Reshaping a nanobody against a bacterial acetyltransferase domain

The target is an N-acetyltransferase domain-containing protein from Gammaproteobacteria, and the sequence shown may be only one domain of it. Enzymes of this kind typically move an acetyl group from acetyl-CoA onto another molecule. The binder is a nanobody, a single antibody domain that usually meets its target through three loops, CDR1, CDR2 and CDR3. Every structure and every binding outcome described here was computed, not measured.

Target sequence: MHIRAYRDSDLPLLCQIFLRAVRETASRDYTPGQIAAWAQVDETRWRQKLADSIGLVAVVNSQPVGFITAIGTHIDLLFVSPDRARQGIGGALIEALCVQYPAQILTVDASITAKPCFTAHGFKVVAEQRVAARGEWFINYRMEKRVALR

Starting nanobody sequence: EVQLLESGGGLVQAGDSLRLSCAASGRTFSDLTFGWFRQAPGKEREFVAAISWYGDSTYYADSVKGRFTISRDNAKNTVYLQMNSLKPEDTAIYYCAATERLNIFISFGVNRYPYWGQGTQVTVSS

Co-folded model of the target and the binder:
């Protein structure tokens, strides 16, 4: 496994990783209605958002298997292919992102599913939040980490 | 970078209706999620209603559900709050707020909205 910068050609596969991760992995923590509300992608808007982001892609056997993105100091997306679950890819992506933010505070609004991974990598919960998407209610967690100096 | 201007406040009697408007400028209107918040004298600013950037999904505080309706008009870059069956407890300064879409999730916390109007007073007499 190696981690590299996102490039525009990755976008279709990253969208597939996101949809599968929500539908197959996060579904343990959410109702079918919540999953249906969450598991939707607009490639045009994602391309715009990712163009303004720092994005990192984890690659195994020349195939993208996970990704993390940040807008400024806020982590926006973290998803790992269900086919590569529980192999430390999420944590490796978090650590690789942290390297690019020395002496800064990173924030994230972590799902129930993602919270343990962020906790294991030094993020602390600062608030439990009730949020909504497409008519469904969710709980997520605002988490923060002060990244060490290089 | 986003400018918000509320209007439509005033003095009304219990049971009356009032419609607030929030004109938005400075950024693409369709990229913004909007909220209405209110602050009664001596109290913290509290969530009233929100409308998502991605459609007509609307959310309400329990205290206003069934009485208030949030809507948006993308052609006029304006968000509305229709307030029916007003009560003295609805007396407050009403603020329009906006946040950029960073994800699909709508927040109800004041700290999640970087852009605010200056507010419009609504006073409901008994």
């Amino acid at each position: 496994m190696h981690i590299r910068a996102y490039r525009d050609s990755d976008l279709p596969l990253l969208c597939q990783i996101f949809l599968r991760a929500v539908r197959e992995t996060a579904s343990r923590d959410y109702t079918p209605g919540q999953i249906a509300a969450w598991a939707q992608v607009d490639e045009t808007r994602w391309r715009q958002k990712l163009a303004d982001s720092i994005g990192l892609v984890a690659v195994v056997n020349s195939q993208p298997v996970g990704f993390i993105t940040a807008i400024g100091t806020h982590i926006d997306l973290l998803f790992v292919s269900p086919d590569r679950a529980r192999q430390g890819i999420g944590g490796a992506l978090i650590e690789a992102l942290c390297v690019q933010y020395p002496a800064q505070i990173l924030t994230v609004d972590a799902s129930i599913t993602a919270k343990p991974c962020f906790t294991a990598h030094g993020f602390k919960v600062v608030a439990e939040q009730r949020v909504a998407a497409r008519g469904e209610w969710f709980i997520n967690y605002r988490m923060e980490k002060r990244v060490a100096l290089r | 970078e986003v400018q918000l201007l509320e209007s439509g406040g005033g003095l009304v009697q219990a049971g009356d209706s009032l419609r607030l408007s929030c004109a938005a400028s400075g950024r693409t209107f369709s990229d913004l999620t909007f909220g209405w918040f209110r602050q009664a004298p001596g109290k913290e600013r509290e969530f009233v209603a929100a409308i998502s950037w991605y459609g007509d999904s609307t959310y309400y505080a329990d205290s206003v559900k069934g009485r208030f309706t949030i809507s948006r008009d993308n052609a006029k870059n304006t968000v509305y709050l229709q307030m029916n069956s007003l009560k003295p407890e609805d007396t407050a300064i009403y603020y329009c707020a906006a946040t950029e879409r960073l994800n699909i999730f709508i927040s109800f916390g004041v700290n999640r909205y970087p852009y605010w109007g200056q507010g419009t007073q609504v006073t409901v007499s008994s």

Both chains are numbered sequentially from their first residue, so the nanobody numbers do not follow an antibody scheme.

The site on the target combines greasy and charged surface. Its W38, V131, A132, A133 and F138 offer a mostly hydrophobic area, bordered by R134 and G135 in a loop. Nearby helices supply the positive charges of R45 and K49, while D76 and D109 add negative charge near I71 and H74. In the starting model, the binder's CDR3 covered much of the hydrophobic area, with F105 against W38, V131, A133 and F138. Its CDR2 residues Y54 and Y59 met the R134 loop, and D31 in CDR1 formed a salt bridge with the target's R45.

1. The first variant carried S57D in CDR2, and it was predicted to bind more tightly than the starting design. S57 had made only slight contact with the target's R134 and G135. D57 lay against R134 and its side chain hydrogen-bonded to that residue's backbone. A likely reason for the gain is that a larger, negatively charged side chain suits a spot beside an arginine better than a small serine. In CDR3, the binder's R101 also came to rest against the target's I71 and H74. S57D was carried forward.

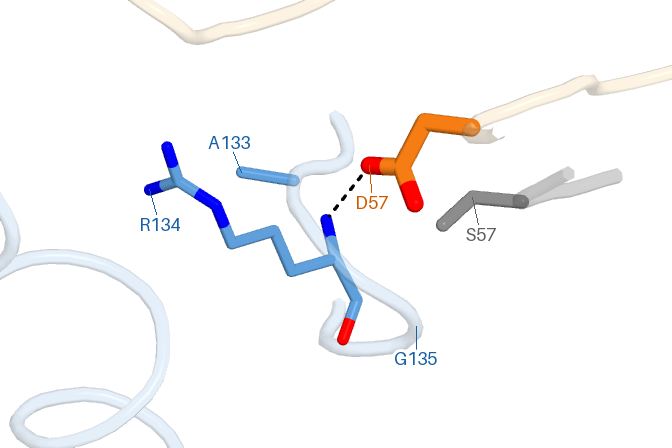
Close-up of S57D near the target's A133, R134 and G135, with the old side chain in gray, the new one in orange and the target's residues in blue. The close-ups each come from a single predicted structure, whose polar contacts are dashed; a bond that most other predictions lack is treated as absent in the text.

2. Next came E100T in CDR3, added to S57D, and predicted affinity was higher again. E100 had paired its charge with the target's K49 and touched I71. T100 gave up both side-chain contacts and kept only its backbone hydrogen bond to K49. Losing a salt bridge does not explain a gain, so the contacts at position 100 leave the result open. Elsewhere, the binder's N103 gained a side-chain hydrogen bond to the backbone of the target's D76, which may have helped. The best design so far now held S57D+E100T.

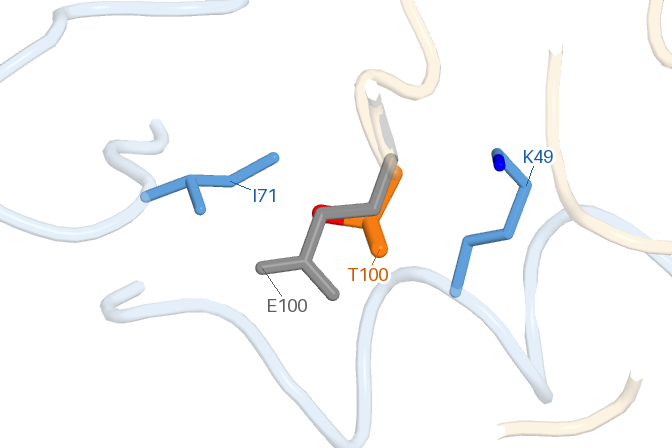
Close-up of E100T near the target's K49 and I71.

3. The variant Y54A+D57Q+I104Y brought a large predicted loss in affinity. A54 no longer reached the target's R134, whereas Q57 kept the contacts D57 had made there. Y104 stayed against W38 and hydrogen-bonded to its backbone, but lost I104's contact with A133 and R134. The whole binder also shifted, and R27 lost its salt bridge with the target's D52. Trading a tyrosine for a small alanine probably cost contact at R134, but the three mutations cannot be separated. The best design so far was unchanged.

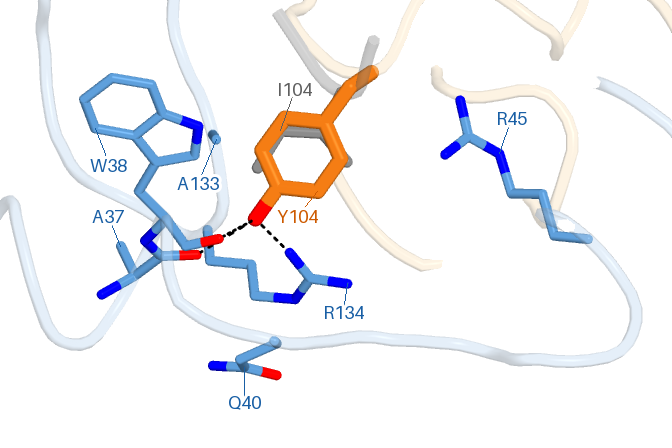
Close-up of I104Y near the target's A37, W38, Q40, R45, A133 and R134.

4. Y54L+L102S+F108M was far inferior by the computed score. L102 had been nestled among the target's W46, K49, L50 and L77, and S102 kept only a marginal contact with D76. L54 moved from R134 to R45, and M108 held on to W137 but not to R130, V131 or A132. Serine is small and polar, so it probably could not fill the space leucine had occupied, though the other two mutations may share the blame. None of the three was kept.

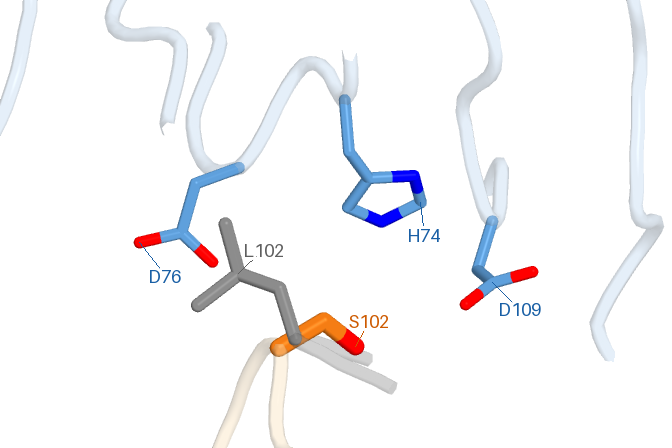
Close-up of L102S near the target's H74, D76 and D109, with the old binder laid onto the new pose.

5. With W53E+R101K+N103H, the design was predicted to bind much more weakly. E53 formed salt bridges with the target's R45 and K49, but the backbone hydrogen bond from W53 to R45 disappeared. K101 kept its backbone hydrogen bond to K49, yet lost R101's salt bridges with D76 and D109 and its contact with I71 and H74. H103 still hydrogen-bonded to D76. New charge pairs at position 53 evidently did not offset the combined losses, and this variant alone cannot say which mutation mattered most. The earlier best stood.

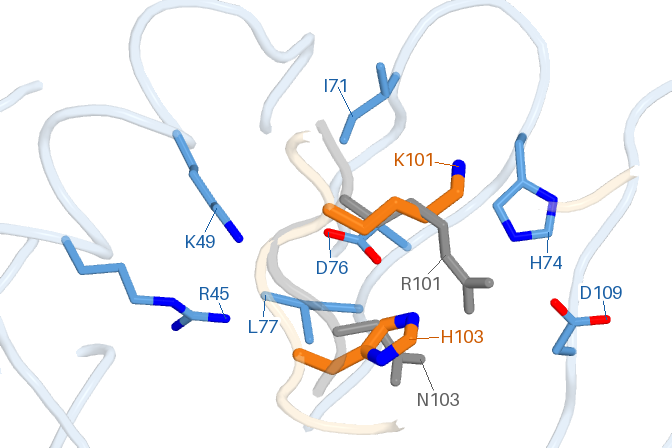
Close-up of R101K and N103H near the target's R45, K49, I71, H74, D76, L77 and D109.

6. R101S, tried by itself, produced a large predicted loss. R101 had lain against the target's I71, H74 and D76 and formed salt bridges with D76 and D109. S101 managed a hydrogen bond to D76 and retained the backbone one to K49, but nothing more. The small side chain probably could not replace the reach of arginine, leaving both contact surface and charge pairing behind. R101 therefore remained in the best design so far.

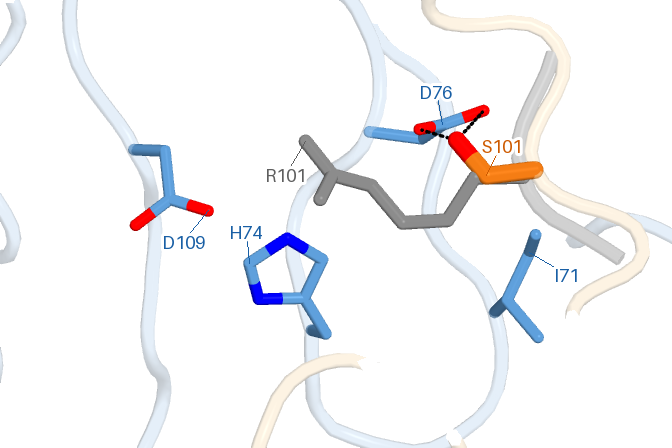
Close-up of R101S near the target's I71, H74, D76 and D109.

7. W53E, now on its own, was again predicted to bind far more weakly. The glutamate gained salt bridges with the target's R45 and K49, as it had in the earlier combination, and lost W53's backbone hydrogen bond to R45. The binder's D31 also lost its salt bridge with R45. One plausible reading is that two acidic residues ended up competing for the same arginine, so the added charge brought little net benefit. The result shows that W53E is harmful in the model without any partner mutation. W53 was retained.

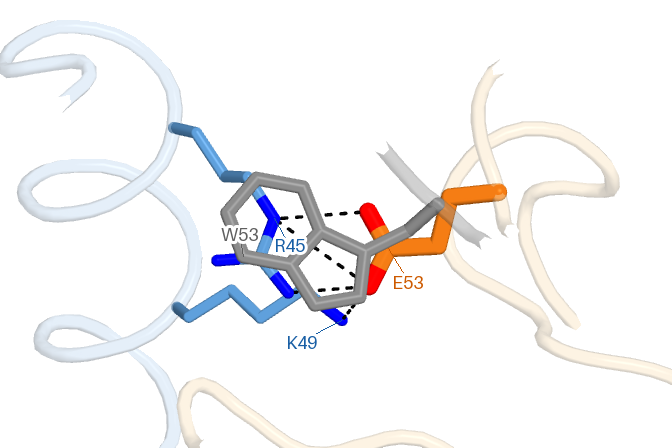
Close-up of W53E near the target's R45 and K49.

8. For N103Y, predicted affinity was much lower. N103 had hydrogen-bonded to the backbone of the target's D76 through its side chain, and its own backbone had bonded to D76 as well. Y103 made no lasting contact with the target, and backbone hydrogen bonds from S30 to R45 and from D31 to K49 were lost too. A bulky aromatic ring probably does not fit where the compact, polar asparagine had sat. The mutation was dropped.

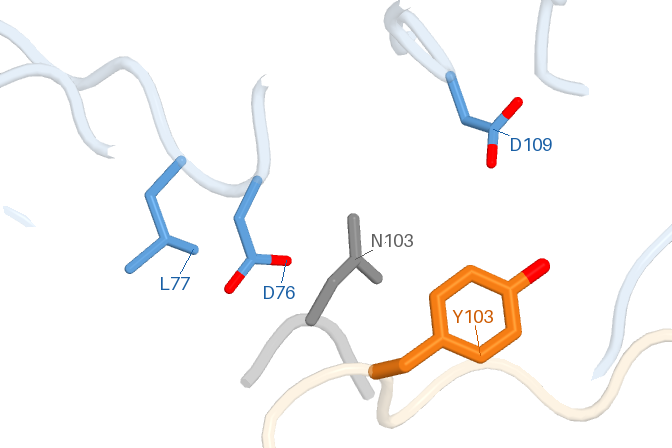
Close-up of N103Y near the target's D76, L77 and D109.

9. S30Y in CDR1 was inferior by the score, a plain predicted loss. Y30 kept the backbone hydrogen bond to the target's R45 and added side-chain contact with the same residue. Meanwhile, R101 lost its contact with D76, and R112 lost its contact with H74. The extra bulk may have disturbed CDR3, so local contact gained at one position did not guarantee a better interface. S30 stayed in place.

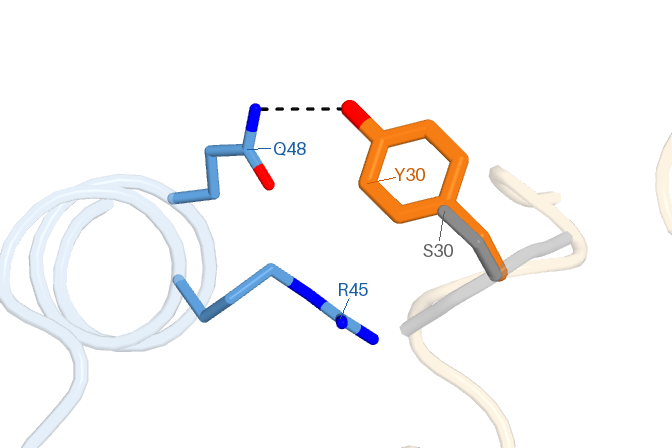
Close-up of S30Y near the target's R45 and Q48.

10. The triple variant Y59F+T100L+F105L suffered a large predicted drop in affinity. F59 still touched the target's A132 and reached A133, but without tyrosine's hydroxyl it lost the side-chain hydrogen bonds to the backbone of R134 and G135. L100 kept the backbone bond to K49. L105 remained against W38, V131 and F138 but lost A133. The missing hydroxyl is a reasonable suspect, yet the trial does not isolate it. All three mutations were set aside.

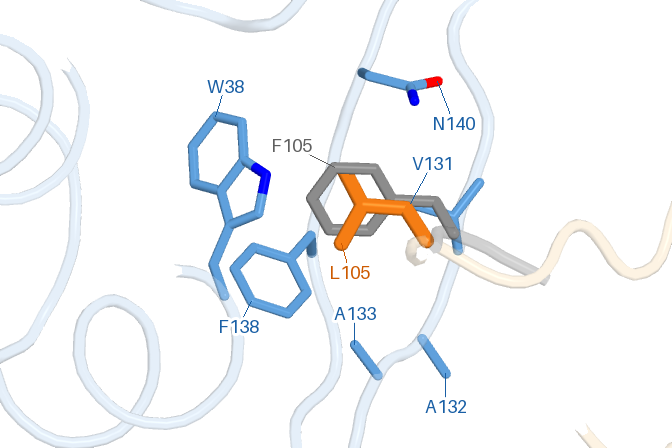
Close-up of F105L near the target's W38, V131, A132, A133, F138 and N140.

11. T99R+R101L+L102M was predicted to bind more tightly, and it became the best design so far. L101 gave up R101's salt bridges with the target's D76 and D109, along with its backbone hydrogen bond to K49, but still lay against I71, H74 and D76. M102 preserved all of L102's contacts, including those with W46, L50 and L77. R99 came only marginally close to D109. Leucine's hydrophobic side chain may suit the I71 side of this patch, so that contact there outweighs the lost charge pairs. Because the mutations arrived together, the gain belongs to the set.

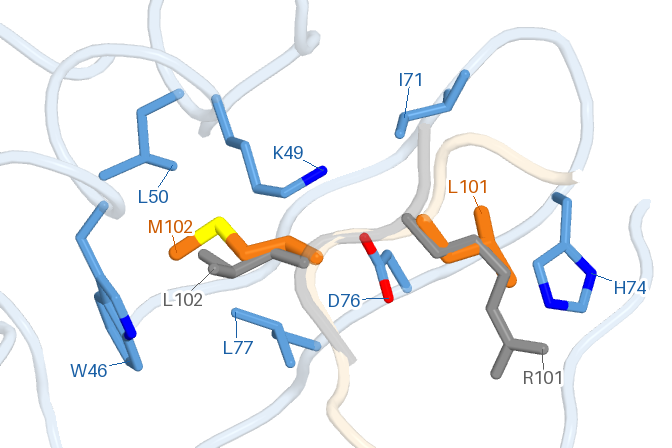
Close-up of L102M and R101L near the target's W46, K49, L50, I71, H74, D76 and L77.

12. F105Y, tested on this new background, was predicted to bind more weakly. Y105 still touched the target's V131, A133 and F138 but lost contact with W38. The two side chains differ by one hydroxyl, and that added polarity is probably unwelcome in so hydrophobic a pocket. F105 was kept.

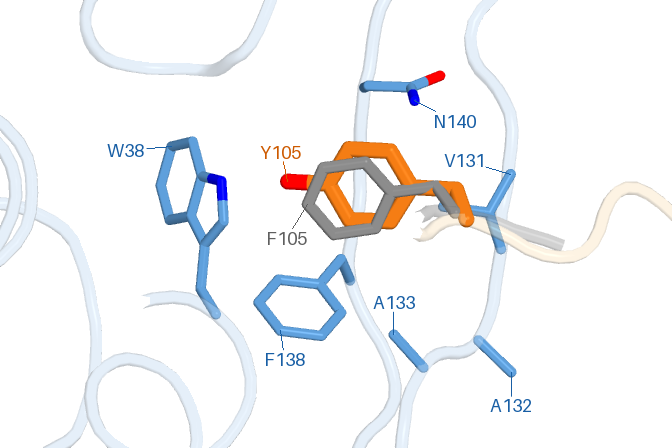
Close-up of F105Y near the target's W38, V131, A132, A133, F138 and N140.

13. I106L gave a predicted loss as well. Both residues formed the same backbone-to-backbone hydrogen bond with the target's A132, and no other contact was seen to change. The contacts therefore do not explain the result; leucine's different branching may matter, but that remains a guess. I106 stayed.

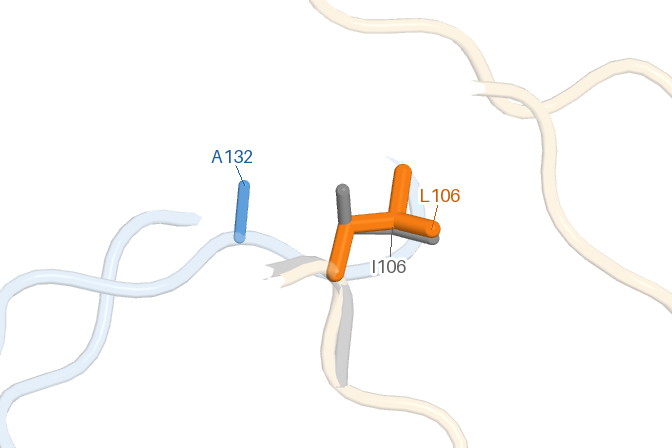
Close-up of I106L near the target's A132.

14. R27N left predicted affinity about the same. In the best design so far, R27 made only slight contact with the target's D52, and N27 made none that lasted. So little was at stake here that a neutral result is unsurprising. With no gain to justify it, the mutation was not carried forward.

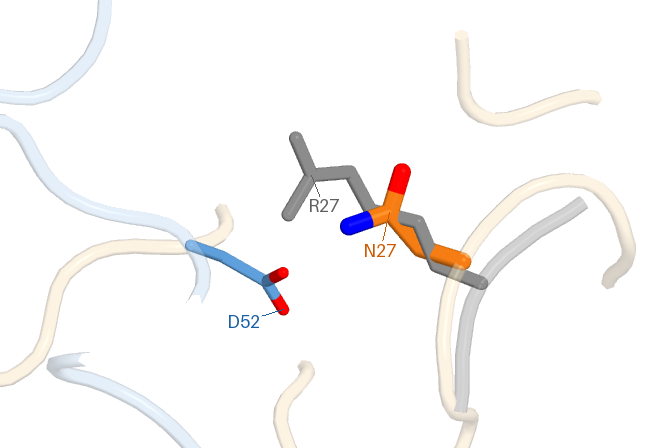
Close-up of R27N near the target's D52.

15. R99G+I106L+R112S was inferior by the score. G99 lost the marginal contact with the target's D109, and L106 again kept its backbone pairing with A132. R112 had hydrogen-bonded to Q129 and lain against Q129 and R142, while the shorter S112 scarcely reached either. Lost reach at position 112 may have contributed, but I106L had already lowered predicted affinity alone, so the shares are unclear. The best design so far held.

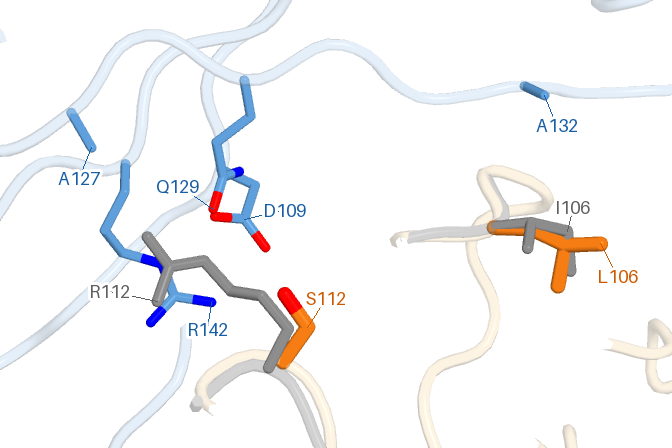
Close-up of R112S and I106L near the target's D109, A127, Q129, A132 and R142.

16. L101I was also predicted to bind more weakly. I101 kept contact with the target's I71 but lost H74 and D76, even though its backbone regained a hydrogen bond to K49 and the binder's R112 formed a salt bridge with D109. The two side chains are equally greasy and similar in size, so the different shape of isoleucine is the likelier cause. L101 remained.

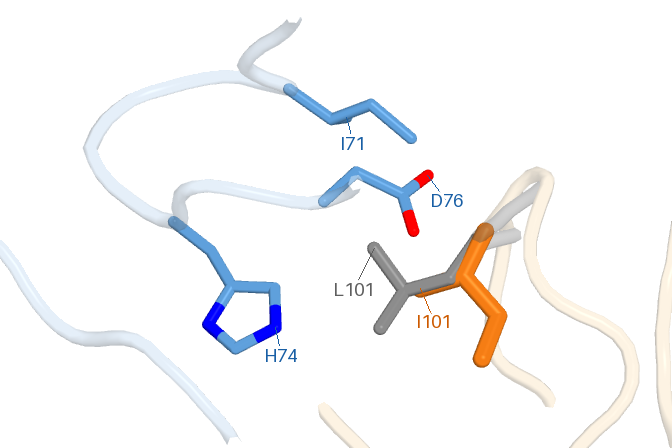
Close-up of L101I near the target's I71, H74 and D76.

The overall best was therefore the design carrying S57D+T99R+E100T+R101L+L102M, with a large predicted gain over the starting nanobody.

Final nanobody sequence: EVQLLESGGGLVQAGDSLRLSCAASGRTFSDLTFGWFRQAPGKEREFVAAISWYGDDTYYADSVKGRFTISRDNAKNTVYLQMNSLKPEDTAIYYCAARTLMNIFISFGVNRYPYWGQGTQVTVSS

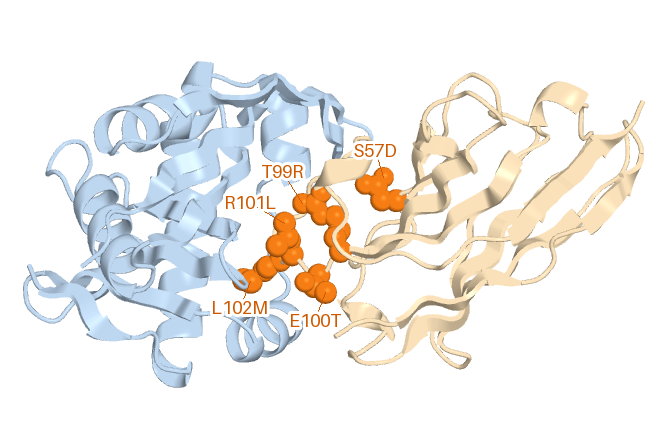
The whole final complex, with the target in pale blue, the binder in pale orange and the side chains that differ from the start shown as orange spheres.

What the predictions favor is a binder that covers the target's hydrophobic surface and meets its edges with well-placed polar groups. At the center, F105 should stay aromatic and free of a hydroxyl against W38, V131, A133 and F138, and I106 is better left alone. Position 101 favors a side chain that keeps contact with I71, H74 and D76: leucine did so in the best design, while serine and isoleucine each lost ground. Position 102 appears to want a sizeable hydrophobic residue, leucine or methionine, near W46, L50 and L77, although serine was tried only in company.

Around this core, N103 suits D76 as a compact polar residue, and a tyrosine there is best avoided. D57 is favored beside R134, and Y54 and Y59 look worth keeping for their contacts with the R134 loop, though their replacements were never tested alone. W53 should not become glutamate near R45 and K49, even though the charges seem to match. At position 100, threonine was preferred to glutamate despite a lost salt bridge. The broader lesson is that a new charge pair or a bulkier side chain is not a gain in itself; the predictions favor changes that leave the surrounding contacts intact.